The target is a bacterial CHY-type domain-containing protein: MVNVYGNTVDNETRCIHYQSYLDIIAIKFKCCGKYYPCYKCHNENESHATRRWSKEEFDERAILCGHCGYELTINEYMMTETCPHCKSHFNNRCKYDYHHYFRM

The starting binder is an antibody Fv: VH: EVQLVESGGGLVQPGGSLRLSCAASGFTVSDYYMHWVRQAPGKGLEWVGALDDDGEKDYNSNLKSRFTISRDTSKNTVYLQMNSLRAEDTAVYYCARVDLESGIYGLDYWGQGTLVTVSS VL: DIQMTQSPSSLSASVGDRVTITCRASESVVFFLSWYQQKPGKAPKLLIYNGTDLFSGVPSRFSGSGSGTDFTLTISSLQPEDFATYYCKQIWSYPETFGQGTKVEIK

The site combines helical residues (N75, M78, M79, K95, Y96, Y98, H99) with loop residues (T50, R52, K55, E56, F58, F102, R103, M104). Numbering is sequential along each chain. Antibody residues are marked heavy or light, and unmarked residues belong to the target. Every structure and binding outcome here comes from prediction, with nothing measured.

What happens with heavy D54L and light S93A? Heavy D54, in CDR-H2, forms a salt bridge with R52, while light S93, in CDR-L3, only grazes K55.

Result: The pair is predicted to be neutral, so the starting antibody remains the parent sequence. The leucine lies against R52, and heavy Y33 trades its hydrogen bond with the M104 backbone for one with R52. This salt bridge seems dispensable, perhaps because heavy D52 and D53 also pair with that arginine.

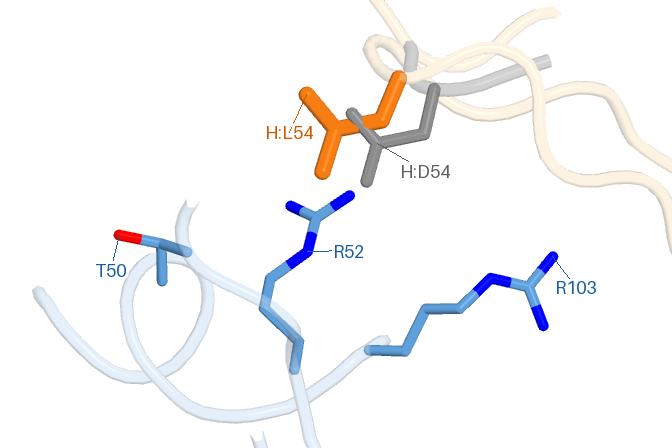
Heavy D54L beside T50, R52 and R103, with the old side chain gray, the new one orange and target residues blue. Throughout, dashed lines are the polar contacts of just the one model drawn; the description keeps to bonds found in a majority of the models.

How does light F31W/Y94P fare? Light F31, in CDR-L1, rests against K95 and Y98, and light Y94, in CDR-L3, brushes K55.

Result: This design is expected to reduce affinity and is set aside. It yields no reliable binding pose, so contacts cannot explain the loss. Tryptophan may be too bulky, or proline may distort its loop.

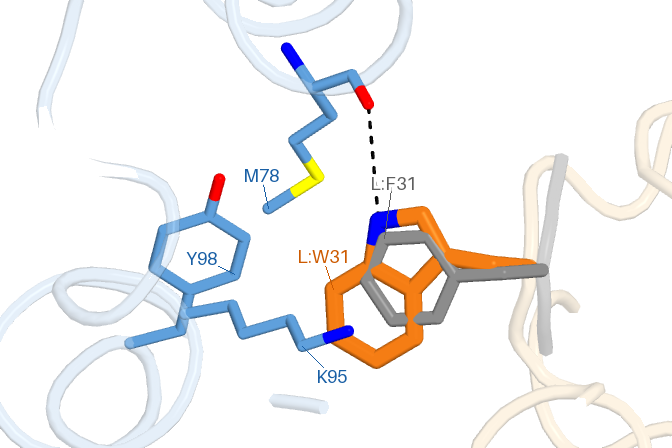
Light F31W with M78, K95 and Y98.

What about light F32L/I91L? The ring of light F32 contacts M78, Y98 and M104, while light I91 hydrogen-bonds to K55 through its backbone.

Result: The predicted effect is neutral, and the parent sequence stays. Light L32 keeps only the M104 contact, and light L91 preserves the backbone bond. Light V30 now reaches M78 and heavy Y105 bonds to the Y96 backbone, which may compensate for the missing ring.

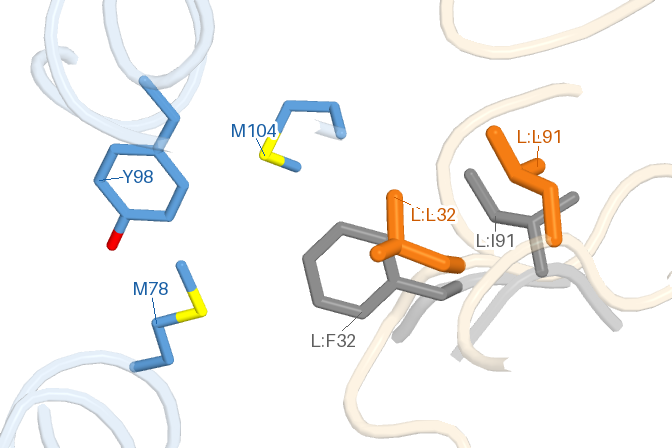
Light F32L/I91L with M78, Y98 and M104.

What follows from heavy Y105R with light F32M/W92V? Heavy Y105, in CDR-H3, bonds to the K95 backbone and lies against M104. Light F32 touches M78, Y98 and M104, and light W92 covers F58 and M78.

Result: The combination is predicted to impair binding and is dropped. No trustworthy pose emerges. Removing three aromatic rings probably costs hydrophobic packing, though no single substitution can be blamed.

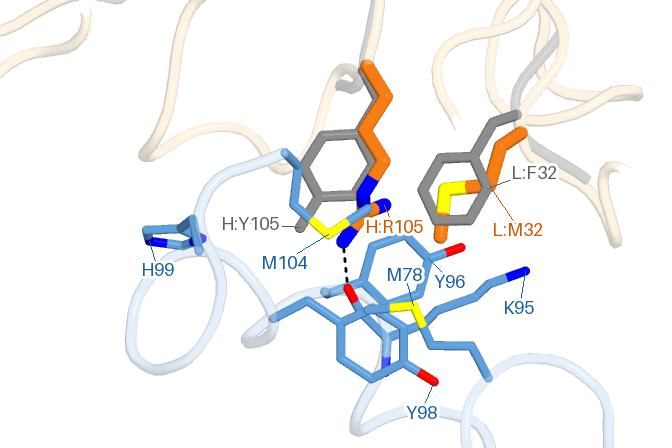
Heavy Y105R and light F32M with M78, K95, Y96, Y98, H99 and M104.

How does the antibody respond to heavy L100V/E101S with light Y94N? In CDR-H3, heavy L100 meets H99 through packing and a backbone hydrogen bond, and heavy E101 skims H99 and H100. Light Y94 brushes K55.

Result: This design is predicted to be beneficial and becomes the parent sequence. Heavy V100 keeps both interactions, and heavy S101 settles against H99. Light N94 makes no stable contact, but light E96 gains a salt bridge with K55, and heavy D52 gains packing against R103. Smaller side chains may permit a closer fit, though the credit cannot be divided.

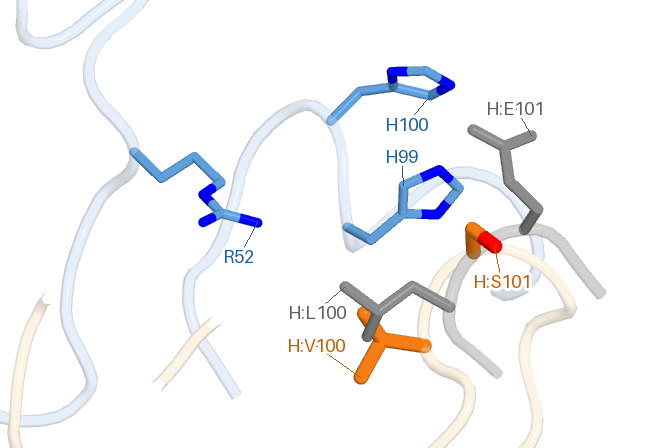
Heavy L100V/E101S with R52, H99 and H100.

What do heavy S101E and light W92M do? Heavy S101 sits against H99, and light W92 now spans F58, M78 and M104.

Result: Binding is predicted to be essentially unchanged, so neither is kept. Both new side chains touch the target only faintly. Heavy D52 loses its salt bridge with R52 while heavy D54 gains one with R103, so shifting polar contacts may offset the lost packing.

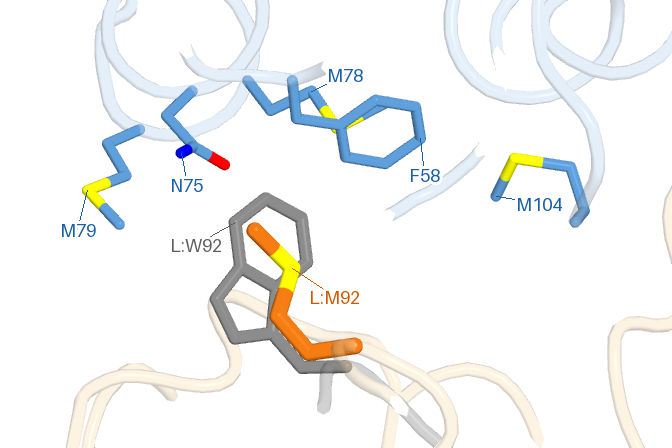
Light W92M with F58, N75, M78, M79 and M104.

Where do heavy V100I/Y105F and light F32I lead? Heavy V100 packs and hydrogen-bonds with H99, heavy Y105 lies against M104, and light F32 contacts M78, Y98 and M104.

Result: Reduced affinity is expected, and the parent sequence stands. Heavy F105 reaches both Y98 and M104, but heavy I100 loses the backbone bond and light I32 scarcely reaches M104. Branched isoleucine may fill the phenylalanine's space poorly, although the lost bond could also matter.

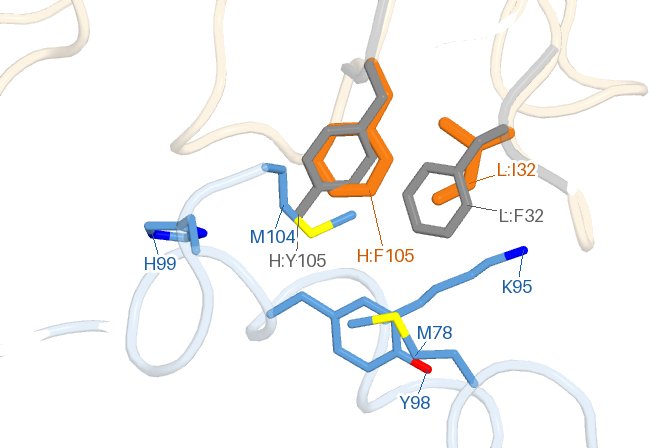
Heavy Y105F and light F32I with M78, K95, Y98, H99 and M104.

What is the effect of heavy G103L with light F32D? Heavy G103, in CDR-H3, just brushes Y96, and light F32 sits among M78, Y98 and M104.

Result: The pair is predicted to be strongly deleterious and is discarded. Without a dependable pose, the cause is uncertain. Burying a carboxylate among methionines and a tyrosine is likely costly, and replacing glycine may strain CDR-H3.

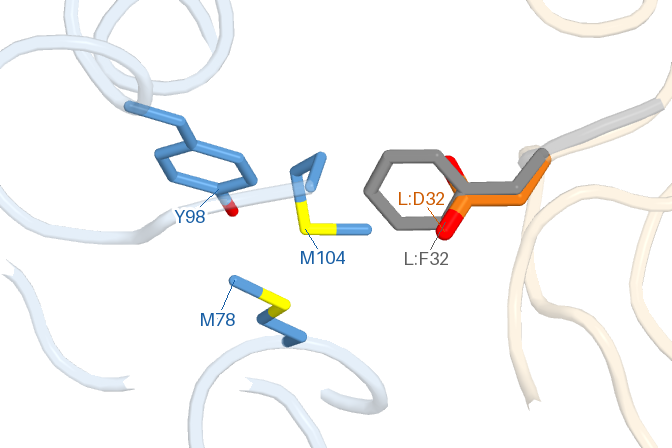
Light F32D, laid onto the parent sequence's pose, with M78, Y98 and M104.

How about heavy D53S with light I91L? Heavy D53 forms a salt bridge with R52, and light I91 makes its backbone bond to K55.

Result: These substitutions are predicted to impair binding and are not adopted. Light L91 retains its bond, whereas the serine hardly touches R52. Since light I91L also appeared in a neutral design, the lost salt bridge is the likelier cause.

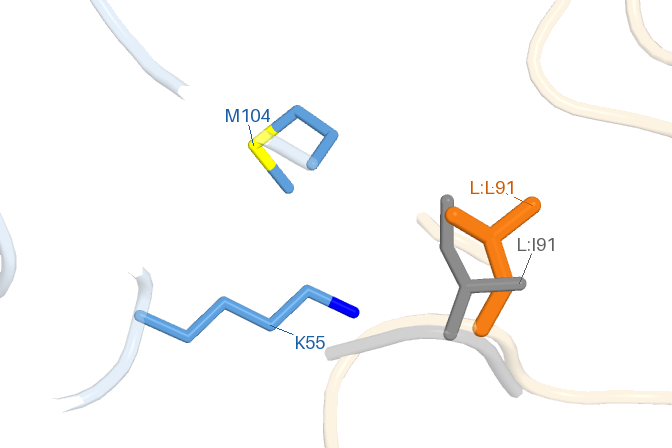
Light I91L with K55 and M104.

What comes of heavy D54Y and light W92R? Heavy D54 pairs with R52, while light W92 covers F58, M78 and M104.

Result: The design is expected to enhance affinity, making it the new parent sequence. The tyrosine lies against R52, the arginine hydrogen-bonds to N75, and light N94 gains a hydrogen bond with K55. Aromatic rings can pack well against arginine, and a long polar side chain may suit the surface around N75. Either could supply the gain.

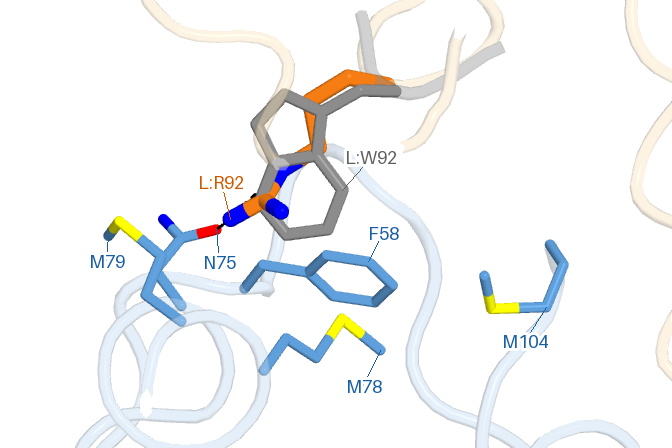
Light W92R with F58, N75, M78, M79 and M104.

What does light T52E/I91L change? Light T52, in CDR-L2, has no lasting target contact, and light I91 bonds to K55 through its backbone.

Result: This pair is predicted to improve binding and is carried forward. Light L91 keeps the bond and now also touches M104, while light E52 stays out of contact. The added packing may help, but light I91L brought no gain in its earlier combinations, so the background or a longer-range effect of the glutamate may matter.

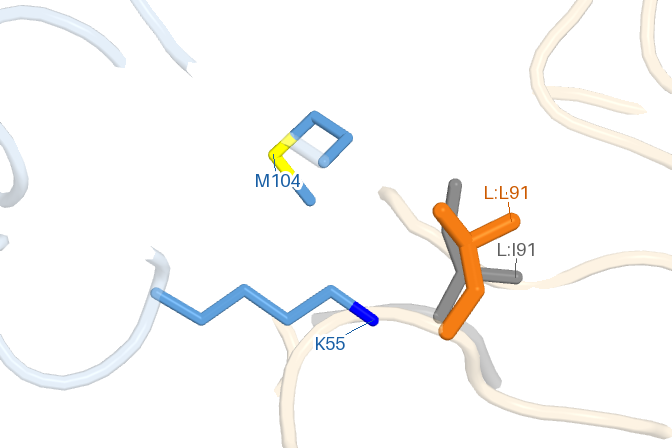
Light I91L with K55 and M104.

How does heavy S101F/G103D behave? Heavy S101 rests on H99, and heavy G103 grazes Y96.

Result: A large reduction in affinity is expected, so the parent sequence is retained. Heavy F101 still contacts H99, and heavy D103 touches Y96 and bonds to H99. However, the pose shifts, heavy Y33 loses its bond to the M104 backbone, and light N94 loses packing against K55. Extra bulk in CDR-H3 may displace the antibody.

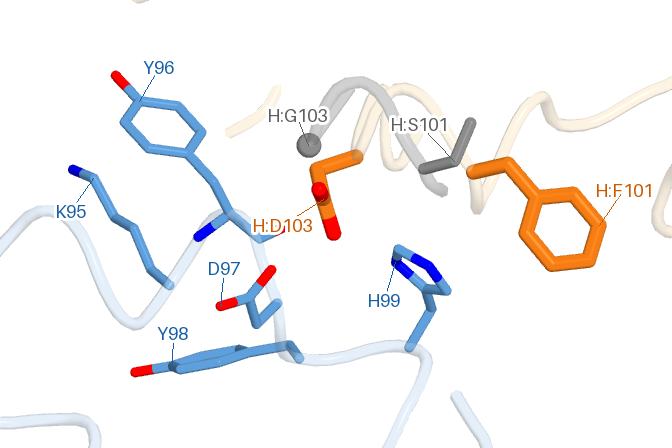
Heavy S101F/G103D with K95, Y96, D97, Y98 and H99.

What about heavy D58Y with light N94I? Heavy D58, in CDR-H2, forms a salt bridge with R103, while light N94 both hydrogen-bonds to and lies against K55.

Result: Binding is predicted to be severely impaired, and the design is dropped. No convincing pose is found. Each substitution removes a polar partner of a positively charged target residue, a plausible cause of the loss.

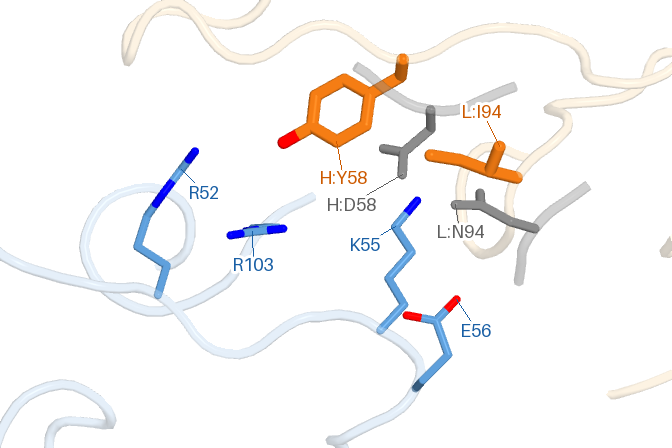
Heavy D58Y and light N94I with R52, K55, E56 and R103.

What happens with heavy S101N/Y105R? Heavy S101 contacts H99, and heavy Y105 lies against M104.

Result: The pair is predicted to be deleterious and is not kept. The asparagine bonds to H99, and the arginine bonds to the K95 backbone and touches Y98. Yet heavy position 105 no longer packs against M104, and light R92 loses a bond to the K55 backbone. The new contacts apparently do not repay these losses.

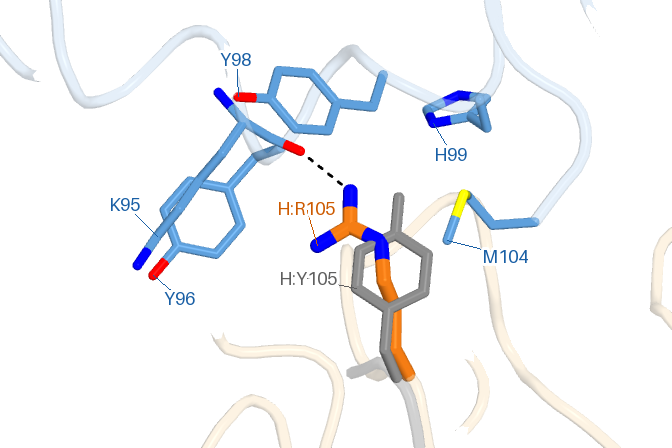
Heavy Y105R with K95, Y96, Y98, H99 and M104.

How does light V30I/R92D fare? Light V30, in CDR-L1, touches M78 and M79. Light R92 lies against F58 and hydrogen-bonds to N75 and the K55 backbone.

Result: This design is expected to reduce affinity sharply, leaving the parent sequence in place. Light I30 keeps only M79, light D92 merely skims K55, and light F31 loses Y98. Aspartate is probably too short to replace the arginine's contacts, though the isoleucine may contribute.

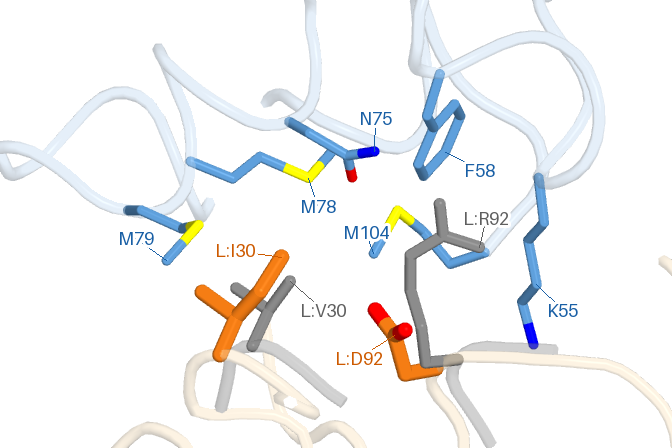
Light V30I/R92D with K55, F58, N75, M78, M79 and M104.

The best design carries heavy D54Y/L100V/E101S and light T52E/I91L/W92R/Y94N. It is predicted to bind far better than the starting antibody, with moderate confidence in the modelled interface.

Its sequence is: VH: EVQLVESGGGLVQPGGSLRLSCAASGFTVSDYYMHWVRQAPGKGLEWVGALDDYGEKDYNSNLKSRFTISRDTSKNTVYLQMNSLRAEDTAVYYCARVDVSSGIYGLDYWGQGTLVTVSS VL: DIQMTQSPSSLSASVGDRVTITCRASESVVFFLSWYQQKPGKAPKLLIYNGEDLFSGVPSRFSGSGSGTDFTLTISSLQPEDFATYYCKQLRSNPETFGQGTKVEIK

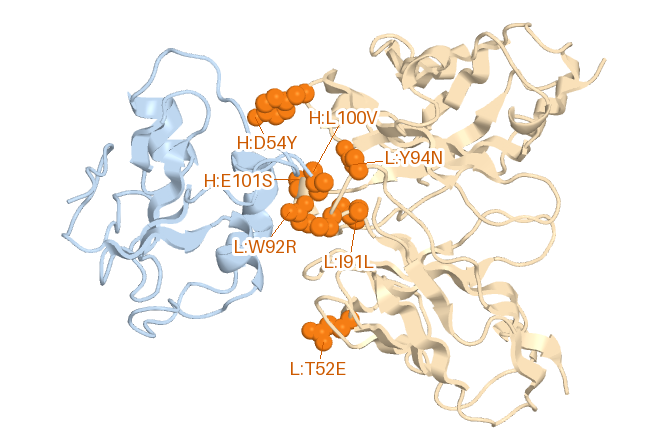
The final complex, with the target pale blue, the binder pale orange and side chains that differ from the start as orange spheres.

What, then, does this target want? Since the substitutions came in groups, preferences at single positions are inferences. The predictions favor acidic residues at heavy 52, 53, 56 and 58 facing R52 and R103, while heavy 54 can pack against R52 with a tyrosine. Around K55 and N75 they favor polar partners: light R92, N94 and E96.

The M78, M79, Y98 and M104 surface appears to want hydrophobic and aromatic side chains, supplied by light V30, F31, F32 and L91 and heavy Y33 and Y105. Near H99 and Y96, the favored loop has compact residues, heavy V100, S101 and G103.

The predictions argue against replacing that glycine, putting aspartate at light 32 or 92 or arginine at heavy 105, and removing the polar groups at heavy 53, heavy 58 or light 94.